Engineer: A lone histidine stands out at this site, on a loop beside helices rich in nonpolar side chains. The target is a carrier domain-containing protein from Pseudomonadota, and the binder is a nanobody, with both chains numbered sequentially.

The target sequence is: MEPSVHAVQTLDSETLNRWILVYLATIIGEPTDSLDASDLLSEYDLDSIDAVTMAIELQNTFKLRVHPETFMRRTESVYDVVARLV

The starting nanobody is: QVQLVESGGGLVQAGGSLRLSCAASESDFTVIFLGWFRQAPGPEREFVATIFIFGDRAYYRNSVKGRFTISRDNAKNTVYLQMNNMKPEDTAVYYCAAILARNRAHPGSHMYWGQGTQVTVSS

Co-folded model of the target and the binder:
């Protein structure tokens, strides 16, 4: 069974949001359910190594083009990042 | 494991140029990142540049965009960083870095580092 073309963007958005929140939760040592996709990325205070590693893992996992500094942007949320990638 | 060997650092006057190279040893793991970080005095290394391995797209830290150019020679497993119009704030130890794809033996990704090469830009 292959996913339909019409579901790809919706699946990518929900899947991307969940993947990113799980990854962030692991880095900061919190339950995933305590994180909100609307919170600003700057609130996690990721260092450059974590931010770049996360961006590259996202890129490799989903075969997307992801700027290495995506998760260091101070004025964006996870929701904003996902909106640009889908 | 992967081994990374940098070369090309040194002292340069402001406005000058240097070219760094990084040779990556062959690995049983897929390299999903190969690029450059740098560290000025302080605790953190900052991203500088990388080149996308499935195309020619390069990514740069904003402060070096237009001055630095990264390129890759896949036949030699080597990346190059051409640094032009250098400024005193470019002074740092430059590190080649790689990320290998996760596998069953290493489920988390890790960044691997070269030895570092000092770059000093005098005013």

Analyst: Every structure and binding effect here is a model prediction, not an experimental finding. Each round is compared with the reference, the best design so far, which is initially the starting nanobody.

Engineer: Characterise the effect of A58T on binding.

Analyst: Predicted binding suffers badly. The binder's Ala58, in CDR2, has no lasting contact with the target, yet with threonine the complex cannot be placed reliably. The contacts don't explain this, though a branched side chain might disturb the loop.

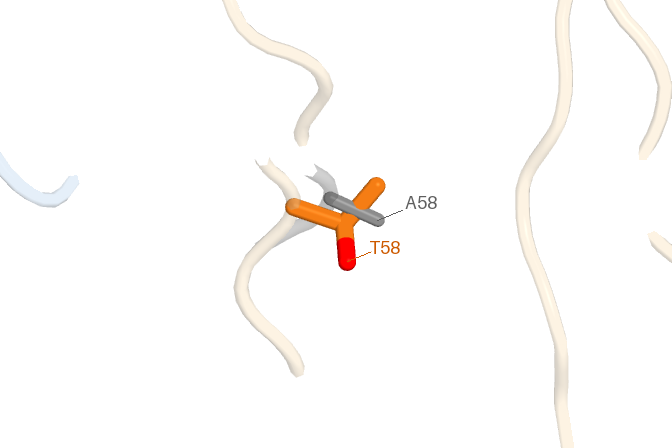
A58T is overlaid on the reference pose, with the old side chain gray and the new one orange; target residues, blue in these close-ups, are too distant to appear. Here and below, any dashes link polar atoms that lie close in one sampled model; the discussion ignores those that don't recur across predictions.

Engineer: Does Y59L make the association less stable?

Analyst: Yes, much less stable in the prediction. Tyr59 in CDR2 rests against the target's His67 and Pro68, and the leucine variant has no dependable pose. A flat ring probably fits those cyclic side chains better than a branched one.

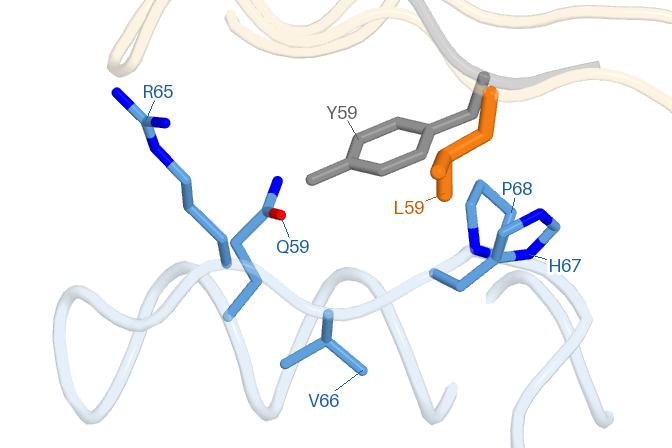
Y59L is overlaid on the reference pose near the target's His67 and Pro68.

Engineer: Suppose F33Y is introduced. What happens to binding?

Analyst: It is predicted to weaken sharply. Phe33 in CDR1 lies against the target's Val52 and Ile56, while tyrosine leaves the binding mode uncertain. This nonpolar patch may offer the added hydroxyl neither room nor a partner.

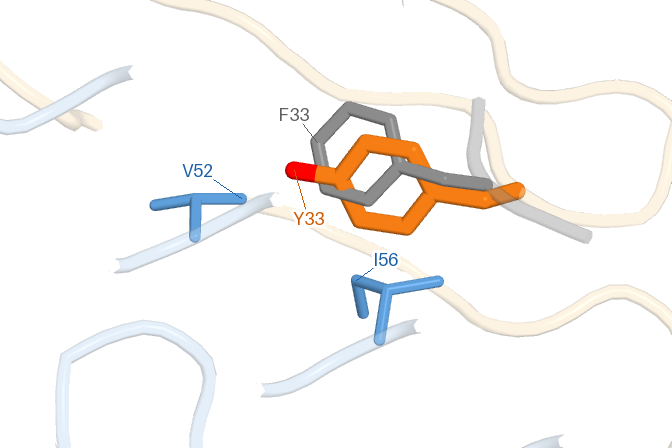
F33Y is overlaid on the reference pose beside the target's Val52 and Ile56.

Engineer: How would you characterise R102Y?

Analyst: Modelled binding is essentially unaltered, so the reference stays. Arg102 in CDR3 touches the target's Glu57 and forms a salt bridge with it, whereas tyrosine makes no persistent contact. The binder's Ser109 also loses a hydrogen bond and its packing with Glu57. These interactions may add little net benefit, as is common where water competes for polar groups.

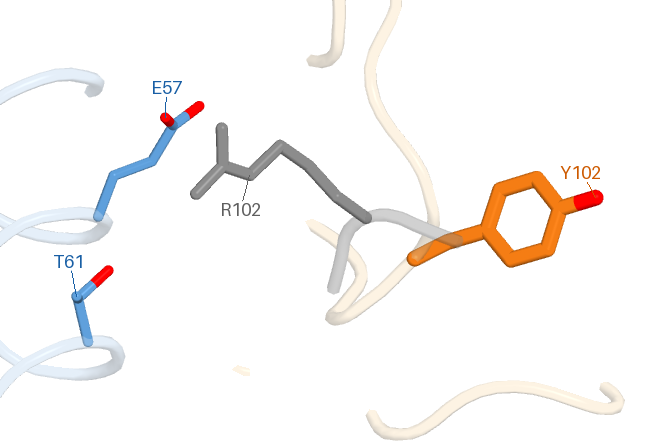
R102Y is shown with the target's Glu57 and Thr61.

Engineer: Is the complex less stable with R57T+I99R?

Analyst: Yes, the computed association is far less stable, with no trustworthy pose. The binder's Arg57, in CDR2, sits against the like-charged Arg65 of the target, and Ile99 in CDR3 covers the target's Thr53 and Ile56. Burying a charge at position 99 could be costly, but this round cannot separate the swaps.

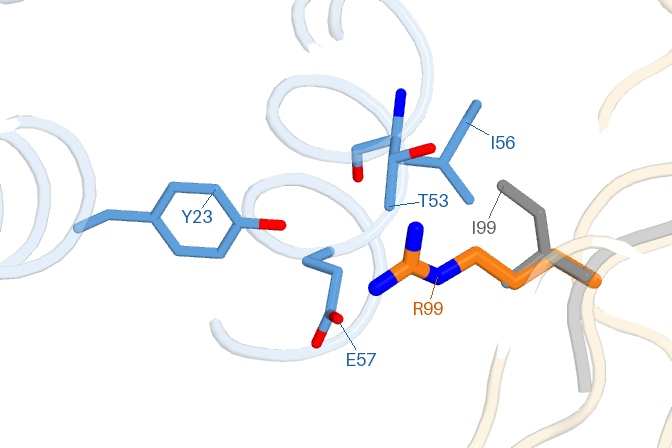
I99R is overlaid on the reference pose near the target's Tyr23, Thr53, Ile56 and Glu57.

Engineer: Suppose we make F33L+Y59F. What follows?

Analyst: Binding is expected to weaken greatly, and no clear pose emerges. Leucine replaces the ring lying on the target's Val52 and Ile56, while phenylalanine removes the hydroxyl from the ring beside His67 and Pro68. Either could spoil the fit.

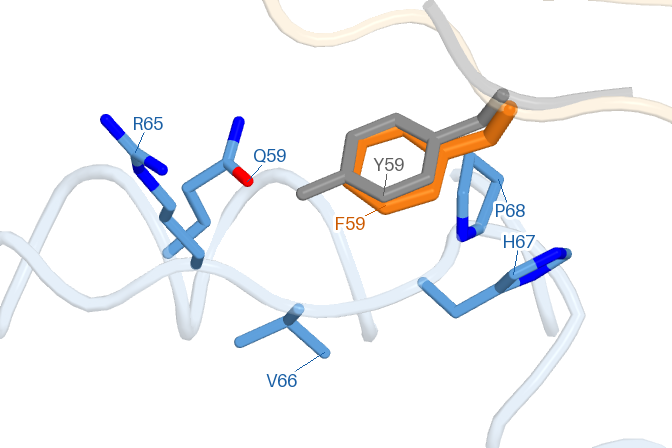
Y59F is overlaid on the reference pose near the target's Arg65, His67 and Pro68.

Engineer: Describe the effect of S109Y.

Analyst: Predicted binding suffers severely. Ser109 in CDR3 nestles against the target's Glu57, hydrogen bonding through both backbone and side chain. With tyrosine, the nanobody finds no convincing placement. Since R102Y sheds some of those contacts harmlessly, crowding seems a likelier cause than lost bonding alone.

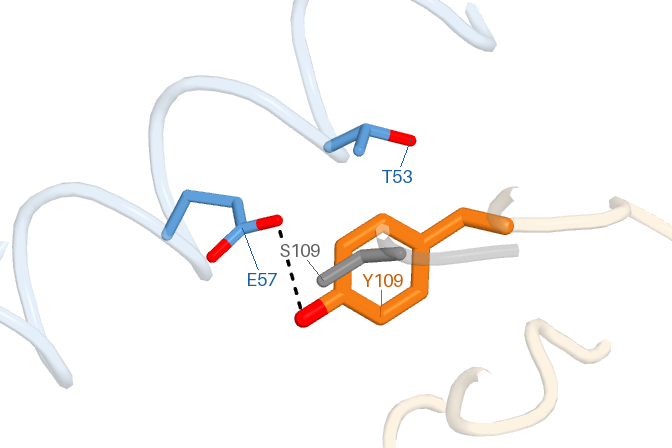
S109Y is shown with the target's Thr53 and Glu57.

Engineer: Does T50S+I99D destabilise the association?

Analyst: Yes, strongly in the model, which cannot settle on a pose. The binder's Thr50, in CDR2, only grazes the target's Pro68. Aspartate at 99 brings a charge to where isoleucine covers Thr53 and Ile56, making it the likelier culprit, though neither swap is isolated.

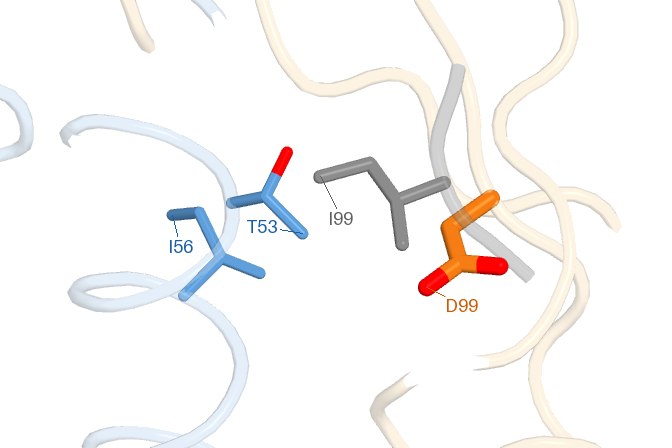
I99D is overlaid on the reference pose beside the target's Thr53 and Ile56.

Engineer: If S109R+M111T goes in, what happens?

Analyst: Binding is predicted to fall steeply, leaving the pose unresolved. Arginine could in principle pair with the target's Glu57, but it is much longer than the serine it replaces. Threonine also shortens Met111 in CDR3, which brushes the target's Ile49, Val52 and Thr53. Their separate effects are unknown.

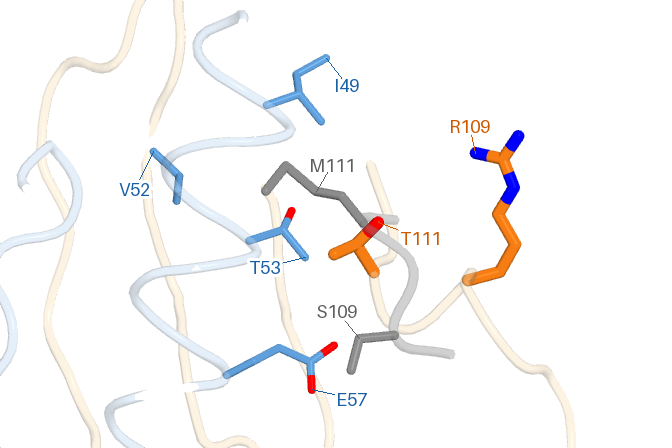
S109R+M111T is overlaid on the reference pose with the target's Ile49, Val52, Thr53 and Glu57.

Engineer: Characterise I32E+I99M.

Analyst: Modelled binding suffers, though a pose survives. Ile32 in CDR1 leans on the target's Ile56 and Asn60, and glutamate trades that packing for a hydrogen bond to Asn60. Methionine at 99 keeps Ile56 but loses Thr53, and the binder's Ser109 stops packing against Glu57. The new bond apparently cannot repay the combined loss.

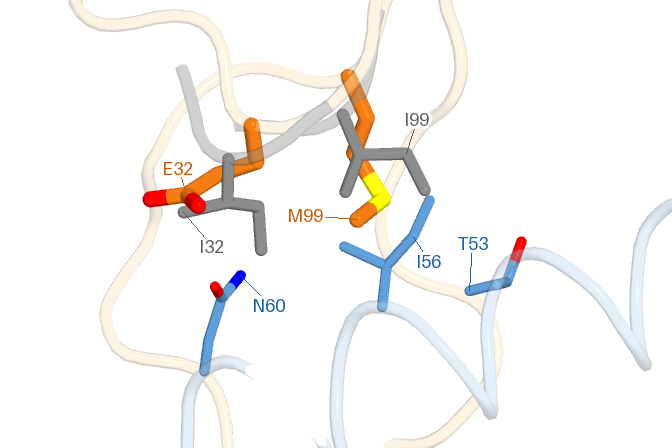
I32E+I99M is shown with the target's Thr53, Ile56 and Asn60.

Engineer: Does T50V+S109I leave the complex less stable?

Analyst: Yes, far less stable as computed, and without a reliable pose. Valine removes the binder's hydroxyl near the target's Pro68, while isoleucine puts nonpolar bulk where serine bonds to Glu57. Crowding at 109 would fit the tyrosine result, but valine may contribute.

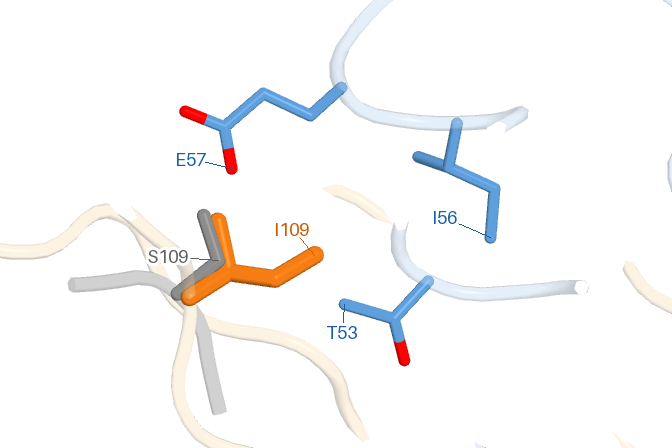
S109I is shown with the target's Thr53, Ile56 and Glu57.

Engineer: Suppose Y59F is introduced alone. What happens?

Analyst: Binding is expected to weaken, though less drastically than with leucine. Phenylalanine still meets the target's His67 and Pro68, just as tyrosine does. The hydroxyl therefore seems useful, although the contacts don't reveal why.

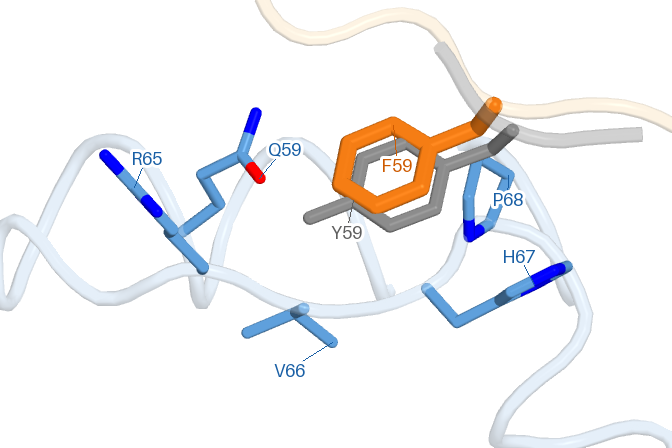
Y59F is shown with the target's Gln59, Arg65, Val66, His67 and Pro68.

Engineer: What is the effect of Y59S+S109N?

Analyst: Predicted binding suffers heavily, and the placement becomes uncertain. Serine removes the ring facing the target's His67 and Pro68, and asparagine enlarges the residue beside Glu57. Both remain polar, so hydrogen-bonding ability alone seems insufficient for this pair.

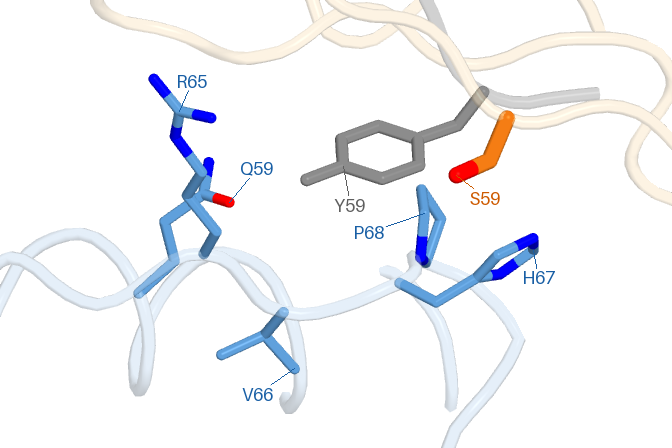
Y59S is overlaid on the reference pose near the target's His67 and Pro68.

Engineer: Does F52V+R57T make the association less stable?

Analyst: No, it becomes more stable in the prediction, and this variant is the new reference. In CDR2, valine keeps the contact that Phe52 makes with the target's Gln59. Threonine replaces the binder's Arg57 and hydrogen bonds to the target's Arg65, plausibly turning repulsion into attraction. The gain belongs to the pair, but it also points to I99R as the trouble in R57T+I99R.

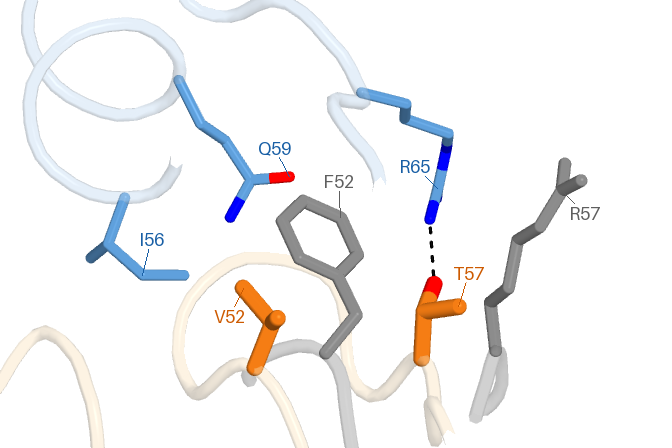
F52V+R57T is shown with the target's Ile56, Gln59 and Arg65.

Engineer: Suppose P107F is added. What happens to binding?

Analyst: It is predicted to improve, so the reference now carries F52V+R57T+P107F. Pro107 in CDR3 touches only the target's Tyr23, whereas phenylalanine spreads across Trp19, Val22, Tyr23 and Thr26. Covering more of this largely nonpolar helix face probably explains the gain. The binder's Ser109 also picks up a backbone hydrogen bond to Glu57, as seen in the starting design.

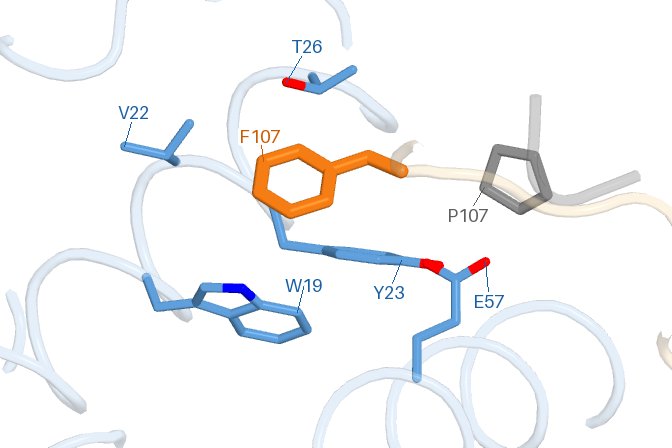
P107F is shown near the target's Trp19, Val22, Tyr23 and Thr26, with the old binder overlaid on the new pose.

Engineer: Characterise the effect of F54H.

Analyst: Computed binding is about the same, and the swap is not kept. Neither phenylalanine nor histidine at this CDR2 position holds a contact with the target, so there seems little to gain or lose.

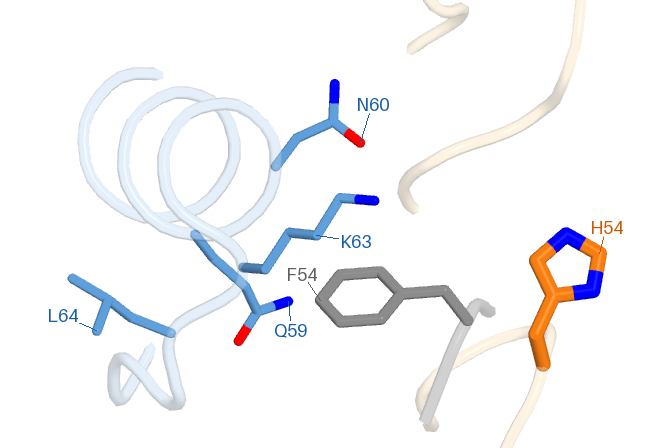
F54H is shown with the target's Gln59, Asn60, Lys63 and Leu64.

Engineer: Is the association less stable with F107Y?

Analyst: No, predicted stability is about the same, and the reference keeps phenylalanine. Tyrosine retains the target's Val22 and Thr26 but loses Trp19 and Tyr23. An aromatic ring here seems useful without needing exactly the same contacts.

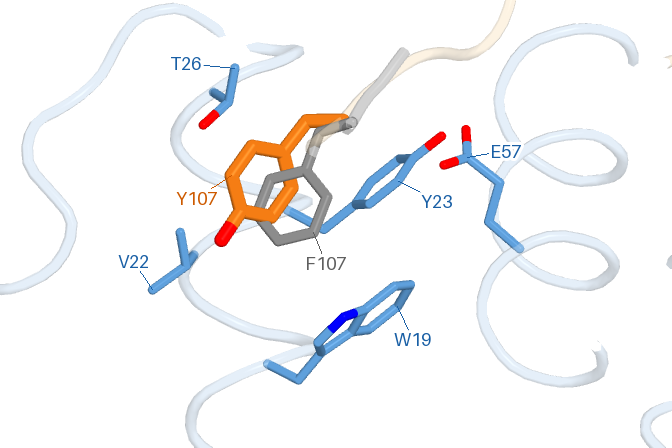
F107Y is shown with the target's Trp19, Val22, Tyr23 and Thr26.

Engineer: What if F54R+I99R is introduced?

Analyst: Binding is expected to weaken dramatically, with no credible pose. The binder's Phe54 has no regular partner, but Ile99 again gives up its fit against the target's Thr53 and Ile56 for a charge. That is the stronger suspect, though tolerance of histidine at 54 doesn't clear arginine.

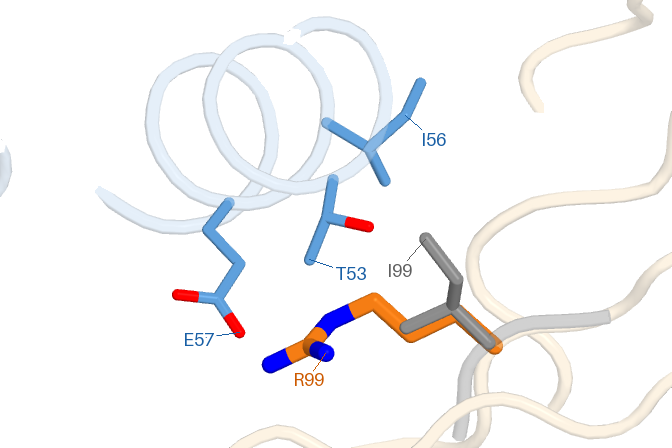
I99R is overlaid on the reference pose near the target's Thr53, Ile56 and Glu57.

Engineer: Describe the effect of F54Y+Y59R.

Analyst: Modelled binding suffers greatly, and the pose is undetermined. Tyrosine at 54 is a modest change at a position without steady contacts. Arginine at 59 removes the ring from the target's His67 and Pro68 and brings positive charge near Arg65, so it is probably the larger problem.

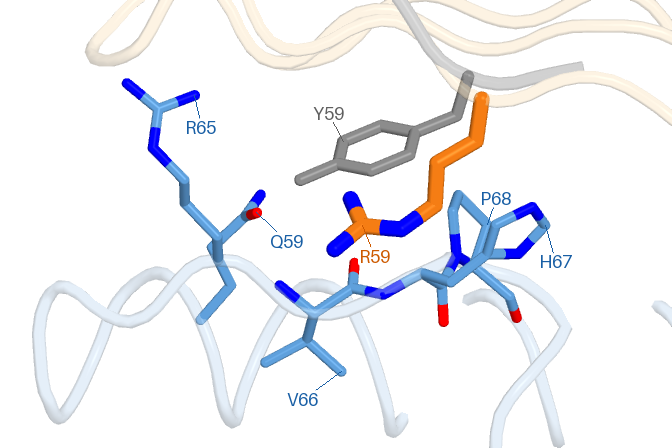
Y59R is overlaid on the reference pose near the target's Arg65, His67 and Pro68.

Engineer: Which design comes out best overall?

Analyst: The one carrying F52V+R57T+P107F. It is predicted to bind far better than the start, with a confidently modelled interface.

Its sequence is: QVQLVESGGGLVQAGGSLRLSCAASESDFTVIFLGWFRQAPGPEREFVATIVIFGDTAYYRNSVKGRFTISRDNAKNTVYLQMNNMKPEDTAVYYCAAILARNRAHFGSHMYWGQGTQVTVSS

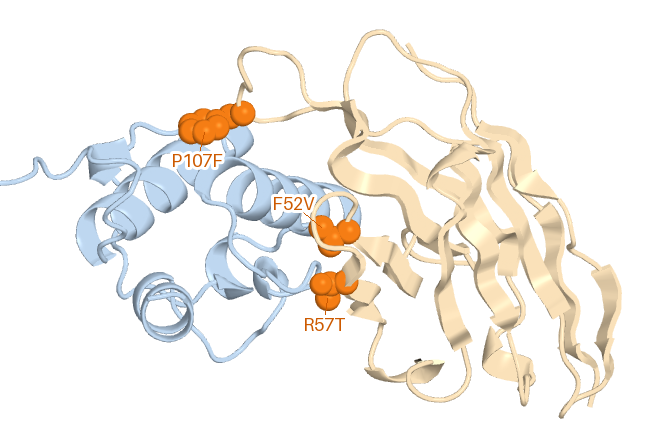
The final complex is shown with the target pale blue, the binder pale orange and the side chains that differ from the start as orange spheres.

Engineer: So what does this target want from a binder?

Analyst: The predictions favor nonpolar cover for the target's Ile49, Val52, Thr53 and Ile56. The binder supplies it through Ile32, Phe33 and Ile99, along with Met111 and the framework's Phe37, Phe47 and Trp113. An aromatic ring at 107 extends that cover to the helix bearing the target's Val22 and Thr26.

Along the target's loop, they favor the binder's Tyr59 against His67 and Pro68, and neutral Thr57 facing Arg65, in combination with Val52. The binder's Arg61 keeps its salt bridge to Glu69, though no swap tests it. Small residues look safest at binder positions 58 and 109, with serine at 109 meeting the target's Glu57.

The predictions argue against a hydroxyl on Phe33, replacing Tyr59 or enlarging Ala58 or Ser109. Charges at 32 or 99 also look unfavorable, though that evidence comes only from paired swaps.